Scientist: The target is a DUF3630 domain-containing protein from Shewanella, with this sequence: MKLTAIKLDRDTLSLSIQADIDFEQFELFAEPFAKALDCHVVERQWGADRHQWLLEFEGTHLQLHYEFYGDICWLSTDREDEYEVLVYLAELMKPYTN

The starting binder is a nanobody, numbered sequentially along its chain: EVQLLESGGGEVQPGGSLRLSCAASGFNGPLEARHWYRQAPGKQREWVSTILNVSTFRYAESVKGRFTISRDNAKNTLYLQMSSLRAEDTAVYYCAARLKQFPYVYQYAYWGQGTLVTVKP

Folding the sequences together gives this model.
């Protein structure tokens, strides 16, 4: 797993992730990504133009998104009080970021 | 129900500028990634730009350096600032959005009606 950049945004409760991702084989990125962060994959959904996986980190649910058009990937939380989980995960991601 | 309404289209000379807006209403949750697409006569709809937030946005190669996407979450409005317009930019421009949903079931986007941009030859 190699990340080019990561960026937190409190206003949208998101952690954006730049990496080399293949839409048709999204699991080749997403499975190692979840494992590296000690996240459990609860659900895997996808459609014509995006992937959306539900992850769980120590009782907190996170959504992992990938939009084919635009080639953007991010984690999000639904609640303001869950944002600190994204902050922590960003620290865990730093060793994988070049 | 979610409604997206584009505005700001019109006729412009080559090299000119226009600013498109897309107002969102009728939603009961935050919108997530927002998009612009366009469709020229006789062509397939093509992706133009996507924005997640102020630090995360992308452009189709054909518009890089000329178009700027932005969003104002307080007004629930998406913008596309277009400059250095060319004849090949003539198209109906559509905005699209998805709700930030939990549970994660929705896989579709909401679409606006479109606004026509004509760049005179």
């Amino acid at each position: 797993m190699k990340l080019t950049a990561i960026k937190l945004d409190r206003d949208t409760l998101s952690l954006s992730i730049q990496a080399d991702i293949d839409f048709e084989q999204f699991e080749l990125f997403a499975e190692p990504f979840a494992k590296a962060l000690d996240c459990h994959v609860v659900e895997r959904q996808w459609g014509a133009d995006r992937h959306q996986w539900l992850l769980e980190f120590e009782g907190t649910h996170l959504q992992l998104h990938y939009e084919f058009y635009g080639d953007i990937c991010w984690l999000s939380t639904d609640r303001e009080d869950e944002y600190e989980v994204l902050v922590y995960l960003a620290e865990l991601m730093k060793p994988y970021t070049n | 129900e979610v409604q997206l309404l584009e505005s700001g289209g019109g006729e412009v000379q080559p090299g000119g500028s226009l600013r498109l807006s897309c107002a969102a209403s009728g939603f009961n949750g935050p919108l997530e990634a927002r998009h612009w697409y366009r469709q020229a006569p006789g062509k397939q709809r093509e992706w133009v730009s996507t924005i997640l937030n102020v630090s995360t946005f992308r452009y189709a190669e054909s518009v890089k350096g000329r178009f700027t996407i932005s969003r104002d979450n307080a007004k629930n409005t998406l913008y596309l600032q277009m400059s250095s317009l060319r004849a090949e930019d003539t198209a109906v421009y559509y905005c699209a959005a998805r709700l930030k949903q939990f549970p994660y079931v929705y896989q579709y986007a909401y679409w606006g009606q479109g606004t026509l941009v004509t760049v005179k030859p």

Colleague: Every structure and outcome here is predicted; none is measured.

Scientist: The first trial makes E32->Y, H35->S, Q101->R and Q107->D in the binder. E32 hydrogen-bonds to target H65 and W74, and the Q101 backbone to target Q63, while H35 and Q107 graze target E67 and R50 respectively. Does the target get a stronger partner?

Colleague: No, a weaker one is predicted, so the starting design stays. The variant has no reliable pose, and no single change can be blamed.

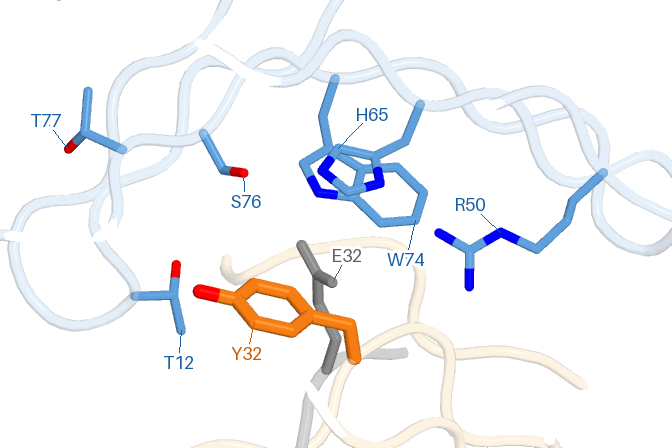
Binder E32->Y on the earlier pose near target H65 and W74, with the old side chain gray, the new orange and target residues blue. These views use one predicted model apiece and draw its polar contacts as dashes; only those that persist from model to model count as bonds in the text.

Scientist: Next are A33->S, R98->H, P103->S and Y104->E. Binder R98 forms salt bridges with target D49 and E67 but lies against target R50. A33 brushes target E67 and W74, P103 has no steady partner, and Y104 rests on target Q52. Keep or toss?

Colleague: Keep; predicted binding improves greatly, making this the best design so far. S33 hydrogen-bonds to target E67 and lies against W74. H98 hydrogen-bonds to target R50, and the S103 backbone to target Q45, which E104 only grazes. Relieving repulsion between the arginines may help, but the changes share the credit.

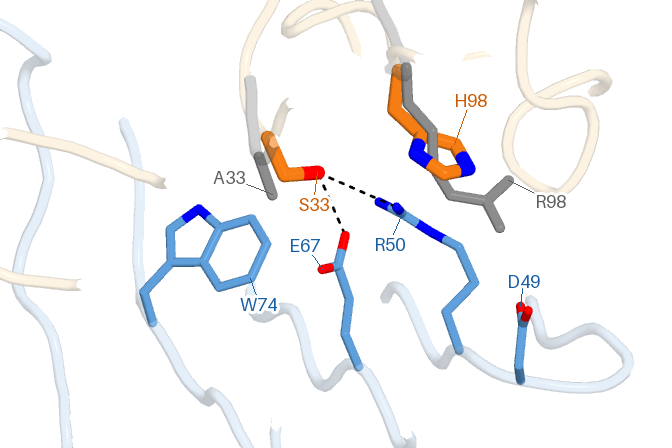
Binder R98->H and A33->S with target D49, R50, E67 and W74.

Scientist: In CDR2, binder R58 lies against target G70 and I72 and hydrogen-bonds to the G70 backbone. Say whether R58->F hurts or helps.

Colleague: It hurts predicted binding badly, leaving no dependable pose. A phenyl ring cannot supply that hydrogen bond and may be too rigid to fit.

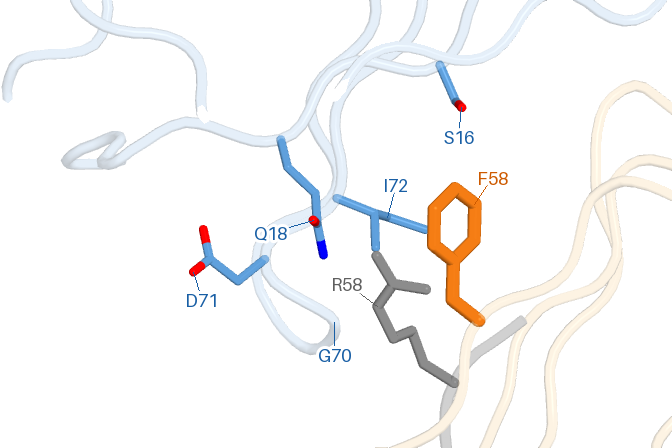
Binder R58->F near target G70, D71 and I72.

Scientist: How does R58->T, replacing that same arginine, affect the thermodynamic favourability of binding?

Colleague: It is predicted to rise, and the change is carried forward. T58 retains the bond to the target G70 backbone. Binder T56 gains packing against target S16 and I72, although binder T50 and Y106 lose some. A small hydrogen-bond donor seems sufficient here.

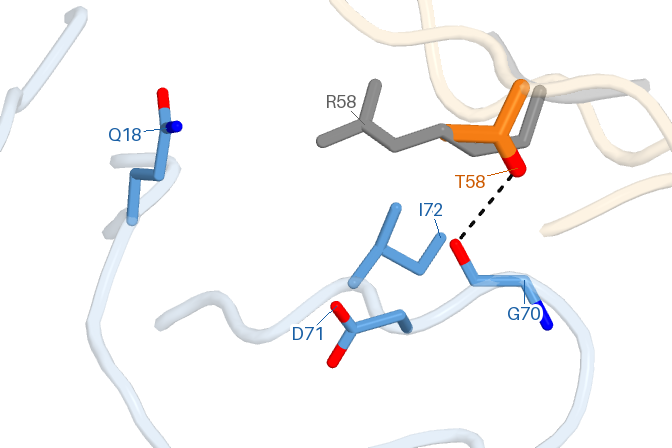
Binder R58->T beside target G70 and I72.

Scientist: Now take E32->R with F102->I. Binder E32 hydrogen-bonds to target H65, W74 and S76, while F102, in CDR3, nestles among target E43, Q45, Q52, W53, L54 and Q63. Is this a stronger partner than the best design so far?

Colleague: No, a far weaker one in the prediction, with no trustworthy pose. Either reversing the charge or removing the ring could be responsible.

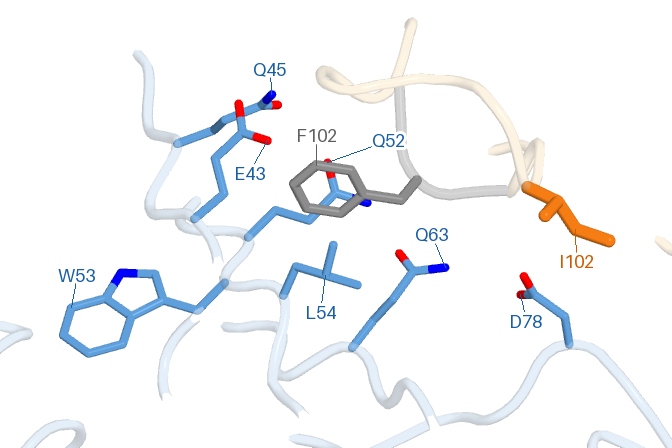
Binder F102->I on the earlier pose, near target Q45, Q52, L54 and Q63.

Scientist: What about E32->Y alone, replacing the CDR1 glutamate that bonds to target H65, W74 and S76: keep or toss?

Colleague: Toss; computed binding worsens sharply. Tyrosine leans on target H65 and W74 without those hydrogen bonds, and binder N53 and K100 lose their bonds to target T12. Packing apparently cannot replace the carboxylate's polar network.

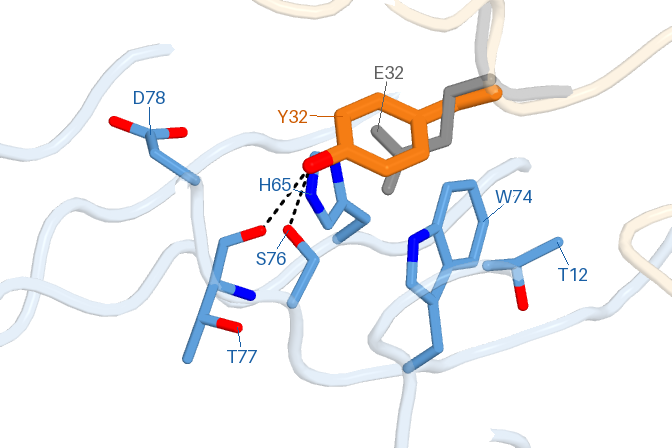
Binder E32->Y with target H65, W74 and S76.

Scientist: Consider E32->M, N53->D, S55->T and F102->L. Besides the E32 network and F102 packing, this involves binder N53, which hydrogen-bonds to target T12 and S14 beside D9, and S55, which touches target K7. Does it hurt or help?

Colleague: It is expected to hurt severely, and the binder cannot be placed with confidence. An aspartate near target D9 might be repelled, but the other changes are equally suspect.

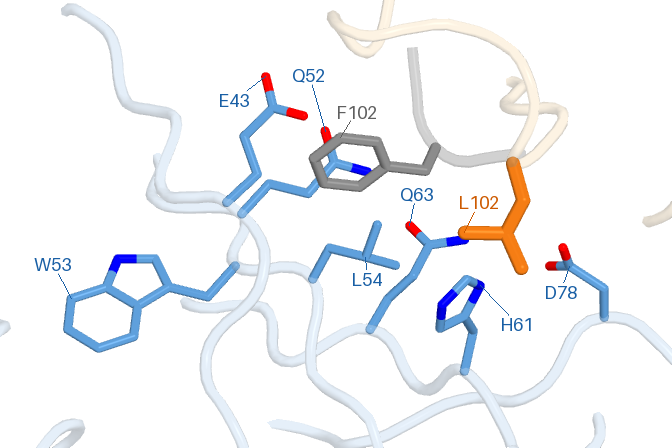
Binder F102->L on the earlier pose, near target Q52, L54 and H61.

Scientist: N53->Y and T56->Q both sit in CDR2. N53 bonds to target T12 and S14, and T56 bonds to target S16 while touching I72. What happens to the favourability of binding?

Colleague: It falls steeply in the prediction, and no convincing pose emerges. Larger side chains probably fit poorly where short polar ones meet the target's strand.

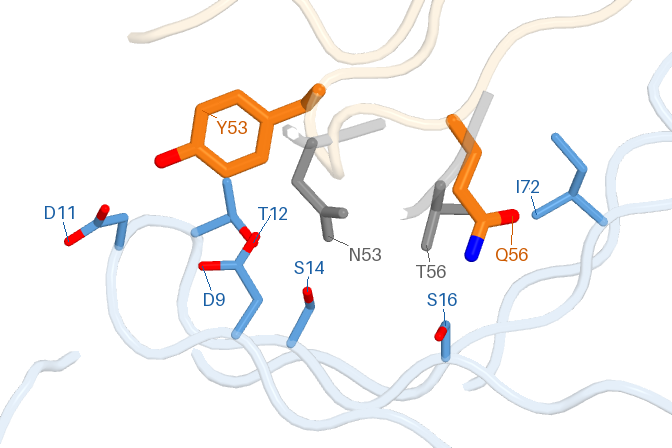
Binder T56->Q and N53->Y near target D9, T12, S14, S16 and I72.

Scientist: Does E32->F, at the glutamate bonded to target H65, W74 and S76, give the target a stronger partner?

Colleague: No, a much weaker one is predicted. Phenylalanine touches those same residues but cannot hydrogen-bond to them, and binder S33 loses its packing against target W74. As with tyrosine, this suggests the site needs polar bonding more than an aromatic surface.

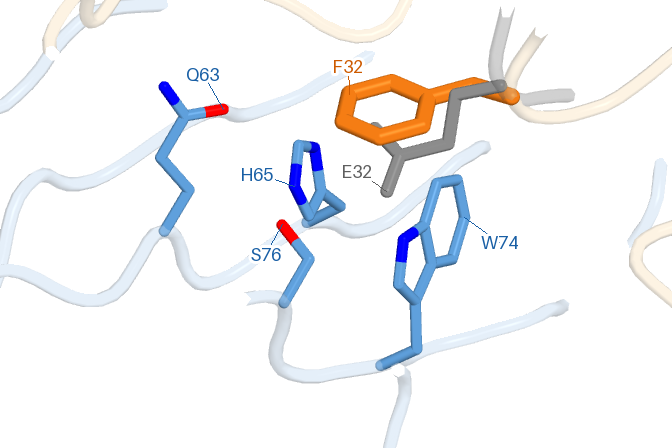
Binder E32->F with target H65, W74 and S76.

Scientist: Next come F102->R and S103->G. Binder F102 covers the target patch around Q52 and L54, while S103 skims target Q45 and Q52. Keep or toss?

Colleague: Toss; modelled binding is far worse. Neither new residue holds a steady contact, and binder N53 lets go of target T12, although K100 gains a salt bridge to target D78. Glycine may loosen the loop, but this pair cannot show how arginine fares alone.

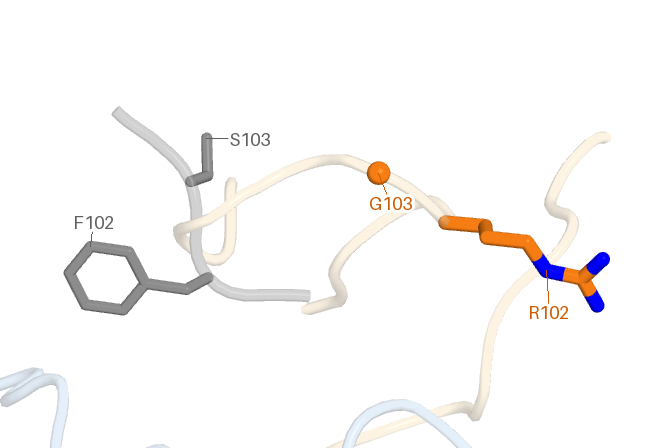
Binder F102->R and S103->G, with the old binder laid onto the new pose.

Scientist: Binder H35, in CDR1, only just reaches target E67. Say whether H35->R hurts or helps.

Colleague: It hurts predicted binding greatly. R35 gains a salt bridge with target D49, while binder N53 loses its hydrogen bond to target T12. Those contacts do not explain so large a drop.

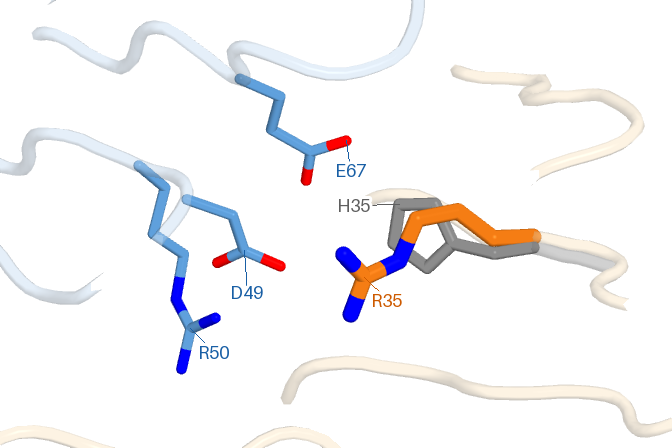
Binder H35->R near target D49, R50 and E67.

Scientist: Now F102->R comes with E104->Y. F102 occupies the target patch around Q52 and L54, and E104 hardly meets target Q45. How is thermodynamic favourability affected?

Colleague: It goes up in the prediction, and this becomes the best design so far. R102 forms salt bridges with target D78 and E82 and hydrogen-bonds to the target H61 backbone. Y104 covers target V42, E43 and L54, and the backbones of binder V105 and Q107 bond to target Q52. Plausibly tyrosine takes over the aromatic packing while arginine reaches the acidic patch, though neither change is isolated.

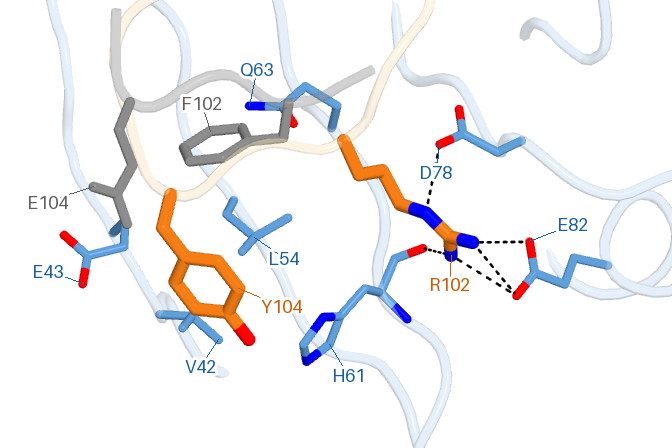
Binder F102->R and E104->Y with target V42, L54, H61, D78 and E82.

Scientist: Take E32->F, T50->M, S55->E and Y106->H. E32 holds its polar network, T50 grazes target E67 and I72, S55 touches target K7, and Y106 lies across target Q45, W46, G47, R50 and Q52. Is this a stronger partner?

Colleague: No, it is computed to be far weaker, with no reliable pose. E32->F was already damaging alone and may be enough to explain it; the others' effects remain unknown.

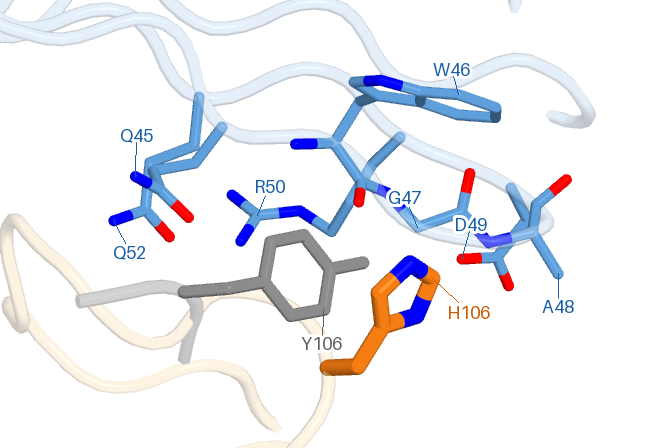
Binder Y106->H on the earlier pose, near target Q45, W46, R50 and Q52.

Scientist: R102->L and Y106->S replace the binder arginine paired with target D78 and E82 and the tyrosine lying by target W46 and R50. Keep or toss?

Colleague: Toss; predicted binding worsens. L102 touches only target Q63, S106 has no lasting contact, and binder V105 and Q107 lose their backbone bonds to the target. Giving up both charge pairing and ring packing probably loosens CDR3.

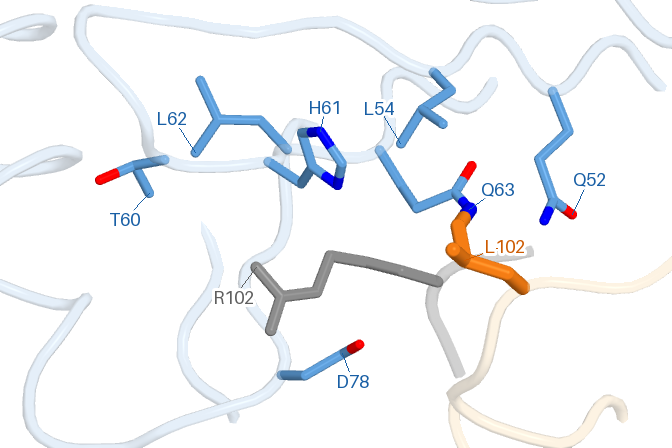
Binder R102->L near target L54, H61, Q63 and D78.

Scientist: Consider S33->R, T56->R, V105->S and Y106->D. S33 bonds to target E67, T56 to target S16, and the V105 backbone to target Q52, while Y106 lies against target R50 and its neighbours. Do they hurt or help?

Colleague: They hurt heavily in the prediction, leaving the pose uncertain. Arginines may crowd sites suited to small residues, and aspartate lacks tyrosine's broad face, but these effects cannot be separated.

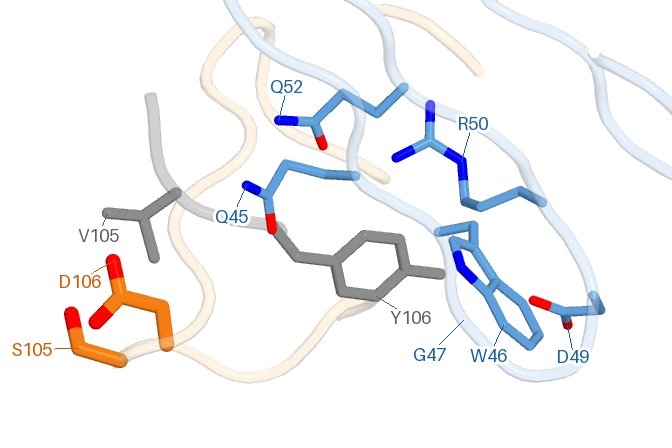
Binder Y106->D and V105->S on the earlier pose, near target W46, R50 and Q52.

Scientist: What do E32->Y, H98->A, R102->E and Y106->F do to the favourability of binding? E32 bonds to target H65, W74 and S76, H98 and Y106 both touch target R50, and R102 pairs with target D78 and E82.

Colleague: It is predicted to drop a long way. Y32 packs without hydrogen bonds, A98 scarcely reaches the target, and E102 finds no steady partner, perhaps repelled by the acidic patch. F106 preserves most of the tyrosine's packing, so it seems a less likely cause.

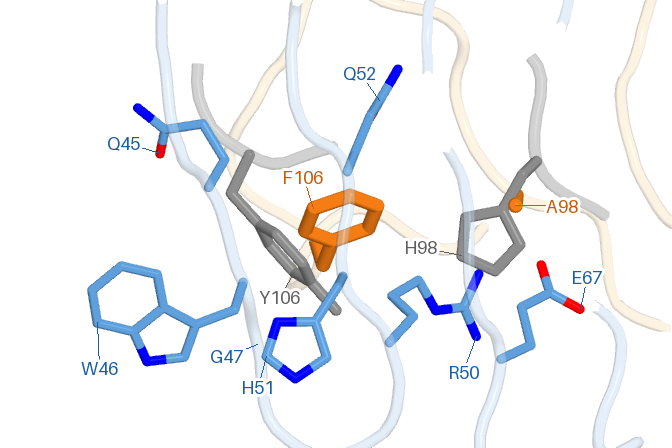
Binder Y106->F and H98->A near target W46, R50 and E67, with the old binder laid onto the new pose.

Scientist: Binder K100 hydrogen-bonds to the backbones of target T12 and T77, and R102 holds the acidic patch. Do K100->T and R102->N make a stronger partner?

Colleague: No, a far weaker one is expected. T100 merely brushes target Q52 and H65, N102 makes no stable contact, and binder E32 and N53 lose some packing. Shorter, neutral side chains probably lack the reach and charge these sites favour.

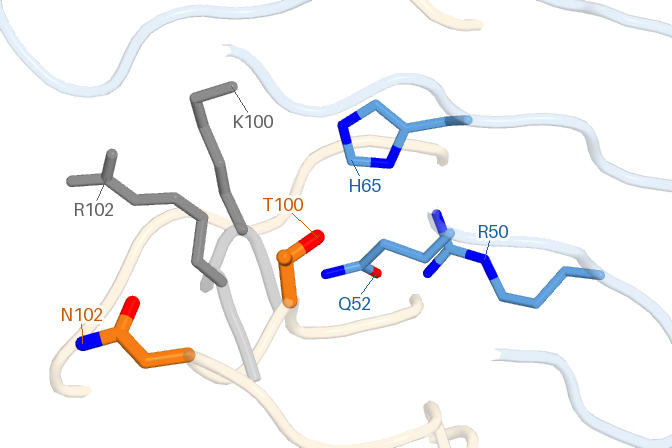
Binder K100->T and R102->N near target R50, Q52 and H65, with the old binder laid onto the new pose.

Scientist: Which design is best overall?

Colleague: The one carrying A33->S, R58->T, R98->H, F102->R and P103->S, with position 104 back at its starting tyrosine. It has a confidently modelled interface and is predicted to bind far better than the start: EVQLLESGGGEVQPGGSLRLSCAASGFNGPLESRHWYRQAPGKQREWVSTILNVSTFTYAESVKGRFTISRDNAKNTLYLQMSSLRAEDTAVYYCAAHLKQRSYVYQYAYWGQGTLVTVKP

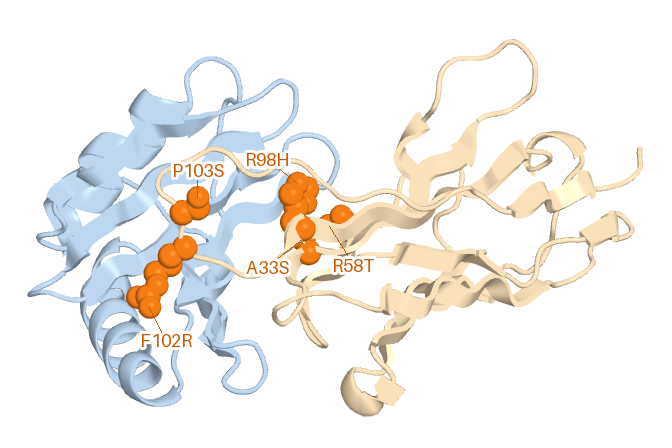
The whole final complex, with the target pale blue, the binder pale orange and side chains that differ from the start as orange spheres.

Scientist: What does this target want from a binder?

Colleague: In CDR1, the predictions favour glutamate at 32, bonding to target H65, W74 and S76, with a small serine at 33 reaching target E67. In CDR2, they favour compact polar residues: N53, T56 and T58 bond to target S14, S16 and the G70 backbone respectively. Binder W47 adds packing against target Y69, and L52 against target W74.

In CDR3, the favoured combination has histidine at 98 beside target R50, lysine at 100 reaching the target backbone, and arginine at 102 pairing with target D78 and E82. That arginine is favoured alongside S103 and Y104, but not with G103 and E104. Tyrosines at 104 and 106 cover the target surfaces around L54 and W46.

The predictions argue most directly against aromatic residues at binder position 32, arginine at 35 and phenylalanine at 58. Combined changes also caution against enlarging 53 and 56, or stripping CDR3 of its positive charges at 100 and 102 or its ring at 106.